# Tracing substitutions in a minibinder against a gamma carbonic anhydrase family protein

The target is a gamma carbonic anhydrase family protein from the IRL clade.

Target sequence: MNVFDKAPVVGKDAFIAPSASVIGDVHIGRGSSIWYGCVMRGDVNNISVGSGTNIQDNSLVHVAKSNLSGKVLPTIIGDNVTVGHSAVLHGCTVEDEAFVGMGATLLDGVVVEKHAMVAAGALVRQNSRIPSRRGLGRQSSKVLEGAHC

Starting binder: DEIEEKAYKNLTLTALRFLRLYKGDGDDDDEDDKDFKKAAKEFLIDLISSLIAAGFGDDPAVKELISLLAELKN

Predicted structure:
Amino acid sequence: MNVFDKAPVVGKDAFIAPSASVIGDVHIGRGSSIWYGCVMRGDVNNISVGSGTNIQDNSLVHVAKSNLSGKVLPTIIGDNVTVGHSAVLHGCTVEDEAFVGMGATLLDGVVVEKHAMVAAGALVRQNSRIPSRRGLGRQSSKVLEGAHC
Amino acid sequence: DEIEEKAYKNLTLTALRFLRLYKGDGDDDDEDDKDFKKAAKEFLIDLISSLIAAGFGDDPAVKELISLLAELKN
């Protein structure tokens, strides 16, 4: 229902490419960029993009329609995130300063932790968590386990 | 125009900061480092190509990205 009552809110100095489609309940923070051919649809839930985040060409950001049984799946993308070309983000959370490789697909309930990296072309299955690499020392050997193709 | 140009610069700087985090960490697990370098190379090639095609090939930050790509081993 929010689609008809909501227009996108775009922060100062944000770049939205002319060919990008930003529809519905979408918030884009200051200095972020949504590049050519991107589609962002906050029609059945909201999409939140922080500040300084870059979503590169032809990426699709959509939300999951969840029943109210406690699985409300907006798409939340934090600050200073880089999302590579042709990625699909659907009902997931990407925390600050994470990196999503080009062509990756993040399904419902996925969480990409701060400083984590999703490998290019990876399919990250529902409810997976991609752990942070930085600051983990030898435990960092687990950082890309879910992101390997 | 001016807003798009700023966006290219922010994209470039954000990518550089992220890649420097891994490079400056000194954590040299070969298997993780190899996967990271492969993903970073793929990303850098694609980003640099997009920036050049958009007419920003002469930007000093893009030249820095090209240098970073050359530093990454295949």

The structures and binding effects described here, however plausible, are computed rather than measured.

## Step 1: p.Ile3Leu and p.Leu21Arg

In the binder's first helix, Ile3 rests on target Phe15 and Leu21 grazes target His115. The substitutions enhance predicted affinity, and the variant becomes the reference. Leu3 reaches target Asp13 as well as Phe15, while Arg21 hydrogen-bonds to His115 and forms a salt bridge with target Glu97. A long, positive side chain plausibly suits that acidic neighbor, though either change could be responsible.

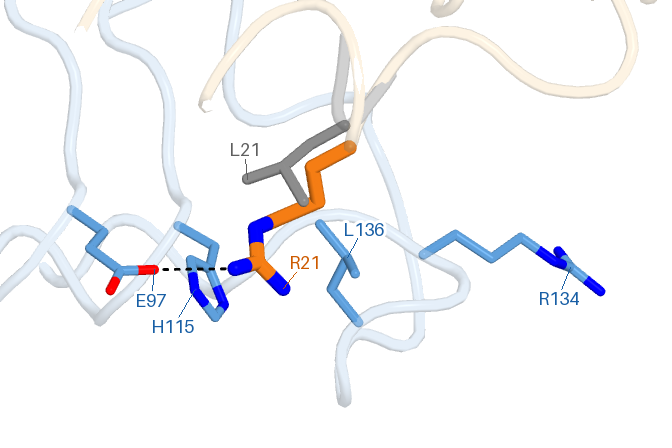
Binder p.Leu21Arg beside target Glu97 and His115, with the old side chain gray, the new one orange and target residues blue. Throughout, dashed lines are the polar contacts of just the one model drawn; some don't hold up in repeat predictions, and the text doesn't count them.

## Step 2: p.Leu11Ile and p.Tyr22Phe

Along the same helix, Leu11 contacts target Trp35, Asn54 and Gln56, and Tyr22 leans on target Arg133. Applied to the reference, the pair is predicted to favor binding, and both are kept. Ile11 retains Trp35 and Asn54 but gives up Gln56, and Phe22 has no consistent partner in this model. The contacts do not explain the gain.

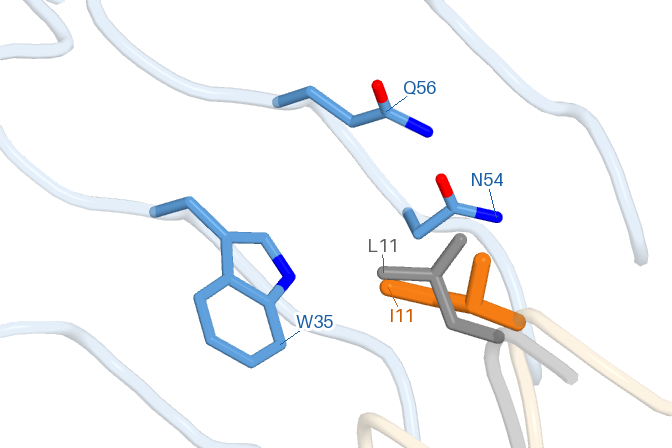
Binder p.Leu11Ile with target Trp35, Asn54 and Gln56.

## Step 3: p.Arg21Phe and p.Phe36Ser

Arg21 hydrogen-bonds to target His115, and Phe36, on the second helix, covers target Met117. This variant is modelled as a weaker binder, so the reference stands. Phe21 lies against target His115 and Arg133, while Ser36 trades Met117 for a hydrogen bond to Arg133. Losing arginine's charge and hydrogen bonding may be the cost, although the change at 36 could contribute.

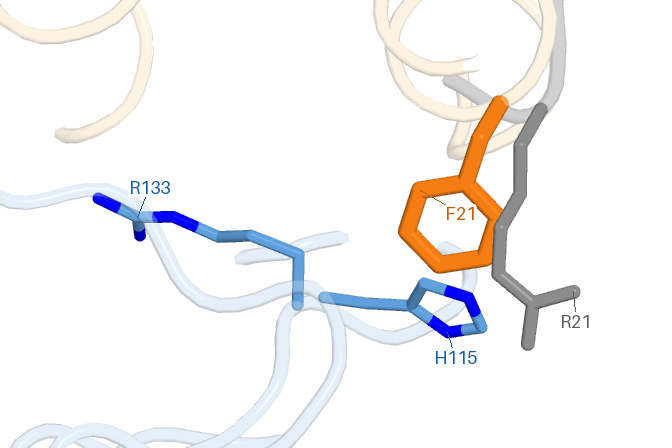
Binder p.Arg21Phe with target His115 and Arg133.

## Step 4: p.Leu47Gln and p.Ser50Ile

Farther along the second helix, Leu47 makes no lasting target contact and Ser50 brushes target His85. The computed outcome is a gain in binding, and both carry forward. Gln47 hydrogen-bonds to target Gln56, while Ile50 only skims Gln56 and His85. Pairing one amide with another is the likeliest benefit, but it is not tested alone.

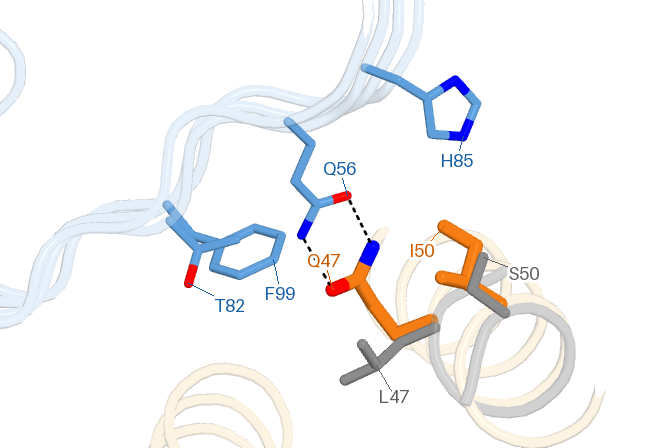
Binder p.Leu47Gln and p.Ser50Ile near target Gln56 and His85.

## Step 5: p.Ile11Ser

Ile11 sits against target Trp35 and Asn54. After this substitution, the binder is predicted to hold on far more loosely than the reference, which keeps isoleucine. Ser11 touches only Asn54. Binder Ala39 and Phe43 also lose target Ala119 and Met117, respectively, and a new salt bridge from binder Lys6 to target Asp13 does not compensate. The tryptophan ring apparently needs hydrophobic bulk here.

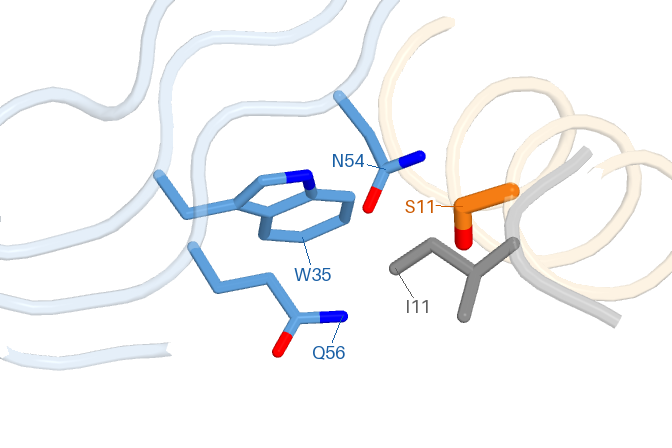
Binder p.Ile11Ser with target Trp35, Asn54 and Gln56.

## Step 6: p.Thr14Asn and p.Phe36Asp

Thr14, in the first helix, lightly touches target Gly52, Asn54, Asn80 and Thr82; Phe36 contacts target Met117 and Arg133. The substitutions enhance modelled affinity and enter the reference. Asn14 hydrogen-bonds to the Gly52 backbone and settles against Asn80, while Asp36 just reaches Arg133. Binder Ala40 picks up Met117 and Phe43 gains target Gly101, though Ala39 loses target Ala119. The amide's reach and an acid near arginine could both help.

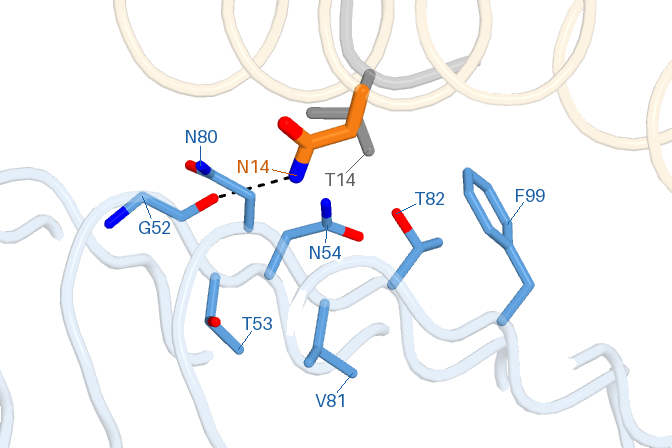
Binder p.Thr14Asn among target Gly52, Asn54, Asn80 and Thr82.

## Step 7: p.Leu3Ala and p.Asn14Thr

Leu3 spans target Asp13 and Phe15, while Asn14 engages target Asn80 and the Gly52 backbone. Together, these changes are predicted to disfavor binding, and neither is kept. Ala3 retains only Phe15, and Thr14 returns to glancing contacts without the hydrogen bond. Both side chains seem too short, though their separate costs are unknown.

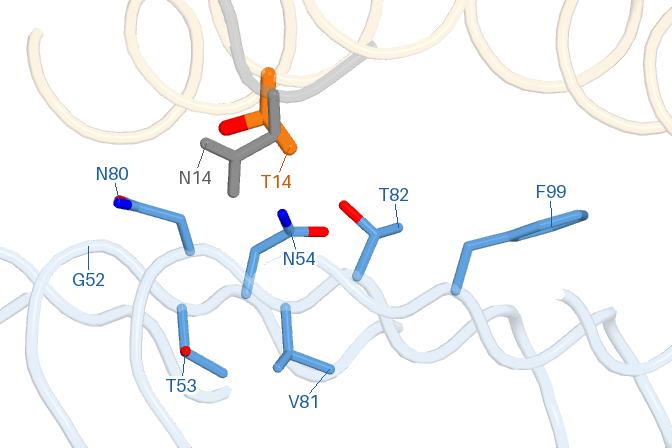
Binder p.Asn14Thr among target Gly52, Asn54, Asn80 and Thr82.

## Step 8: p.Ala15Leu, p.Arg17Thr and p.Phe18Tyr

Midway along the first helix, Ala15 grazes target Phe99, Arg17 brushes target Asn80 and Glu97, and Phe18 rests on target Phe99 and Met117. The variant is modelled as about equally effective, so the reference is unchanged. Leu15 presses against Phe99, Thr17 loses touch with the target, and Tyr18 keeps the same partners. Either aromatic ring seems acceptable at 18, though gains and losses may cancel.

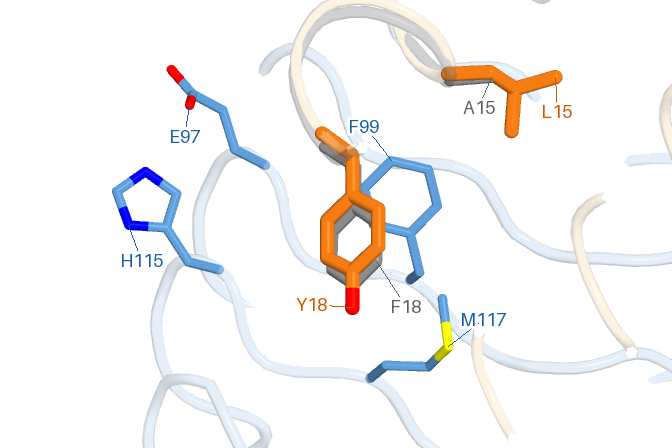
Binder p.Phe18Tyr and p.Ala15Leu near target Phe99 and Met117.

## Step 9: p.Glu4Asp and p.Ala15Val

Glu4 lies along target Phe15, Trp35 and Tyr36, hydrogen-bonding to the tyrosine; Ala15 is at the edge of target Phe99. The predicted outcome is a large loss of binding, and the pair is dropped. Asp4 only skims Phe15 and Trp35, and Val15 still just grazes Phe99. Binder Ala40 and Phe43 lose target Met117 and Gly101, respectively. Aspartate is probably too short for Tyr36, although valine's poor helix propensity may add to the damage.

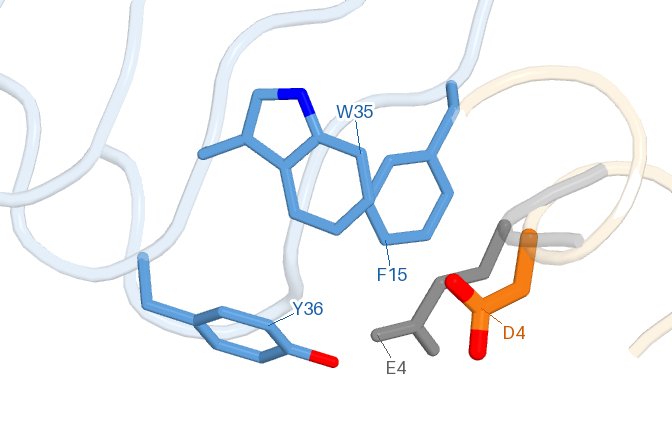
Binder p.Glu4Asp with target Phe15, Trp35 and Tyr36.

## Step 10: p.Gly26Tyr, p.Asp35Lys and p.Ala39Ile

Gly26, in the connecting loop, and Asp35, in the second helix, have no regular target partners; Ala39 brushes target Met117 and Ala119. With these substitutions, the binder is expected to hold on more tightly, and all join the reference. Ile39 fits against both residues, Tyr26 grazes target Arg133, and Lys35 remains unengaged. Binder Asp36 gains Met117 as Ala40 loses it. Fuller hydrophobic packing at 39 is a plausible, unisolated cause.

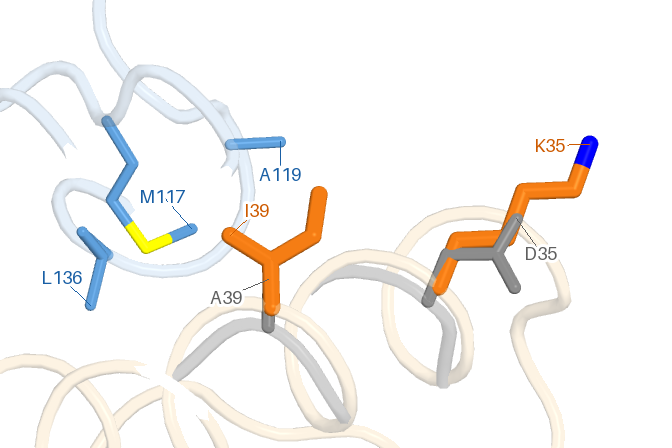
Binder p.Ala39Ile and p.Asp35Lys, with target Met117, Ala119 and Leu136.

## Step 11: p.Asp25Asn and p.Ile50Met

Asp25, ending the first helix, leans on target Arg138, and Ile50 skims target Gln56 and His85. The substitutions are roughly neutral for predicted affinity and are not retained. Asn25 only brushes target Gly137. Met50 makes closer contact with Gln56, but binder Asp46 loses its hydrogen bond to His85, so the effects may offset each other.

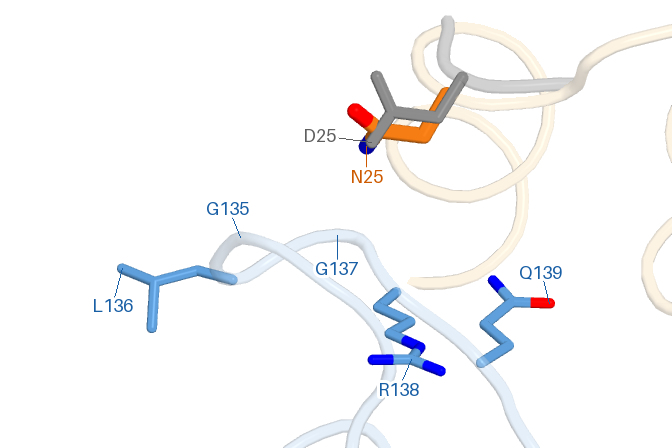
Binder p.Asp25Asn near target Gly137 and Arg138.

## Step 12: p.Phe22Tyr and p.Lys35Glu

In the current model, Phe22 contacts target Arg133 and Leu136, while Lys35 has no stable partner. Applied to the reference, the pair is computed to disfavor binding and is set aside. Tyr22 keeps both contacts and adds a hydrogen bond to Arg133; Glu35 engages nothing. These contacts leave the loss unexplained, though another acid on an already acidic stretch of the binder might be unfavorable.

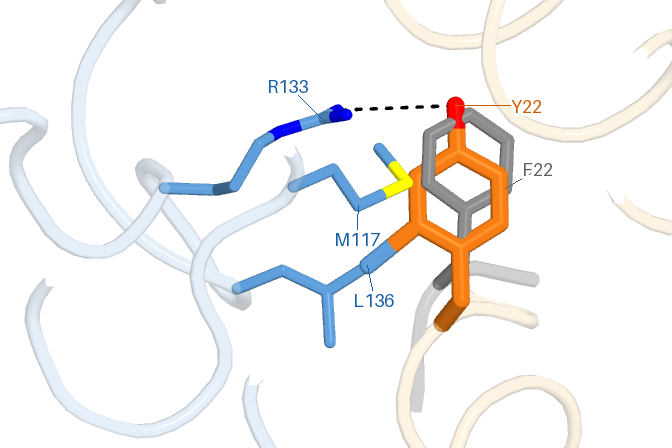
Binder p.Phe22Tyr with target Met117, Arg133 and Leu136.

## Step 13: p.Phe22Leu and p.Ile39Val

Phe22 lies against target Arg133 and Leu136, and Ile39 against target Met117 and Ala119. This variant is predicted to bind about as well as the reference, which stays. Leu22 keeps only Arg133, while Val39 holds Ala119 and exchanges Met117 for target Leu144. Both sites appear to tolerate a somewhat smaller hydrophobic residue.

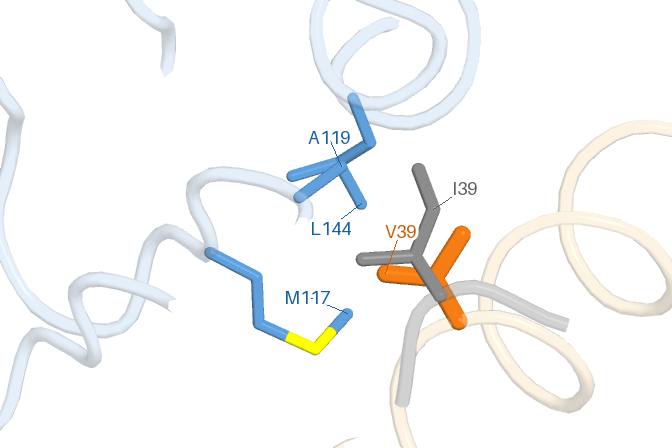
Binder p.Ile39Val with target Met117, Ala119 and Leu144.

## Step 14: p.Glu4Leu and p.Ala15Arg

Glu4 contacts target Phe15 and Trp35 and hydrogen-bonds to target Tyr36; Ala15 now has no steady partner. The modelled outcome is a large loss of binding, so neither is adopted. Leu4 keeps Phe15 and Trp35 but loses Tyr36, and Arg15 grazes target Gln56. The binder shifts, gaining contacts around target His115 and Arg134 while its second helix loses contacts with target Thr82, Met117 and Ala119. Losing Tyr36 echoes step 9, but position 15 changes both times, so the cause remains uncertain.

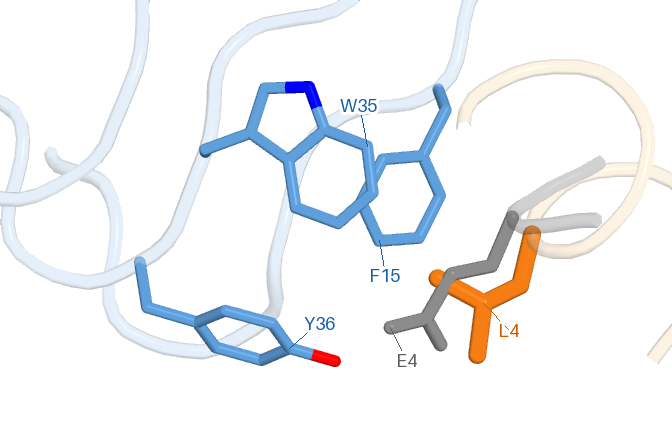
Binder p.Glu4Leu with target Phe15, Trp35 and Tyr36.

## Step 15: p.Asp25Thr

Asp25 rests against target Arg138. After this substitution, the binder is predicted to hold on more tightly, and the variant becomes the reference. Thr25 hydrogen-bonds to target Arg133 instead. Since asparagine also removes the charge but brings no gain in step 11, albeit alongside another change, the placement of threonine's hydroxyl probably matters more than neutrality.

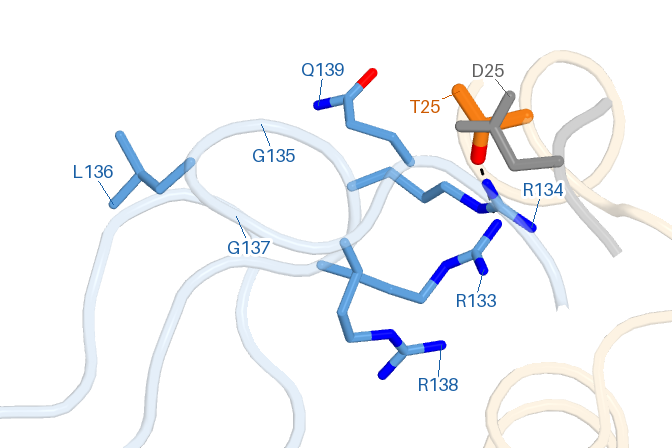
Binder p.Asp25Thr near target Arg133 and Arg138.

## Step 16: p.Leu3Val and p.Phe22Met

Leu3 touches target Asp13 and Phe15, and Phe22 sits against target Arg133. The substitutions reduce predicted affinity and are discarded. Val3 loses Asp13, as alanine does in step 7. Met22 finds no lasting contact, and binder Thr25 loses its hydrogen bond to Arg133. Weaker contact at either end of the first helix could account for the decline.

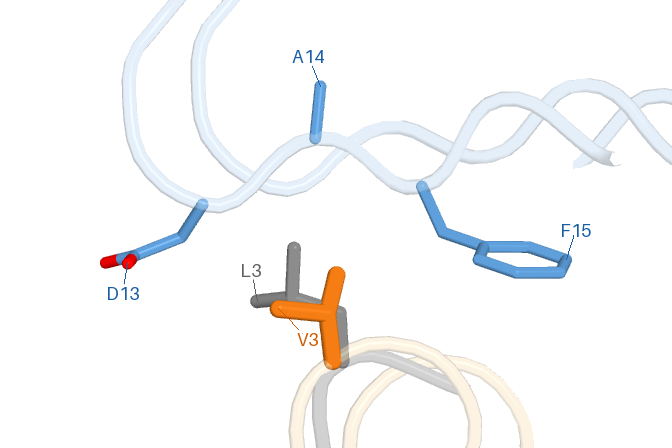
Binder p.Leu3Val with target Asp13, Ala14 and Phe15.

## The final design

The best design is the reference from step 15, with a confidently modelled interface and far better predicted binding than the starting binder.

Final binder: DELEEKAYKNITLNALRFLRRFKGTYDDDDEDDKKDKKIAKEFLIDQISILIAAGFGDDPAVKELISLLAELKN

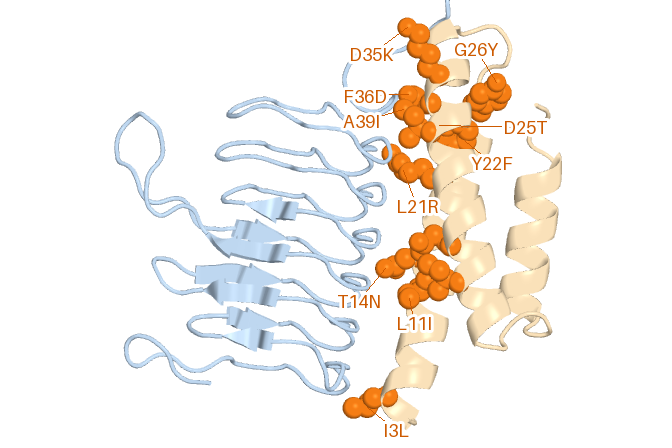
The final complex, with the target pale blue, the binder pale orange and side chains that differ from the start shown as orange spheres.

## What this target wants

At the target's aromatic patch of Phe15, Trp35 and Tyr36, the predictions favor binder Leu3, a Glu4 long enough to hydrogen-bond to Tyr36, and a sizeable hydrophobic residue such as Ile11. Binder Ala7 and Tyr8 complete this contact but are never varied.

Across target Phe99, Met117 and Ala119, the models favor aromatic side chains at binder positions 18 and 43 (the latter untested), and isoleucine or valine at 39.

Around these patches, they favor polar groups that reach specific target partners: Asn14 to the Gly52 backbone, Arg21 to His115, Asp46 to His85 and Gln47 to Gln56. Target Arg133 takes a hydrogen bond from binder Thr25 and salt bridges from binder Asp33 and Asp36, with Phe22 alongside.

The predictions argue most clearly against serine at binder position 11. They also discourage replacing Glu4 or Arg21 and shortening Leu3 or Asn14, although those warnings come from combined substitutions.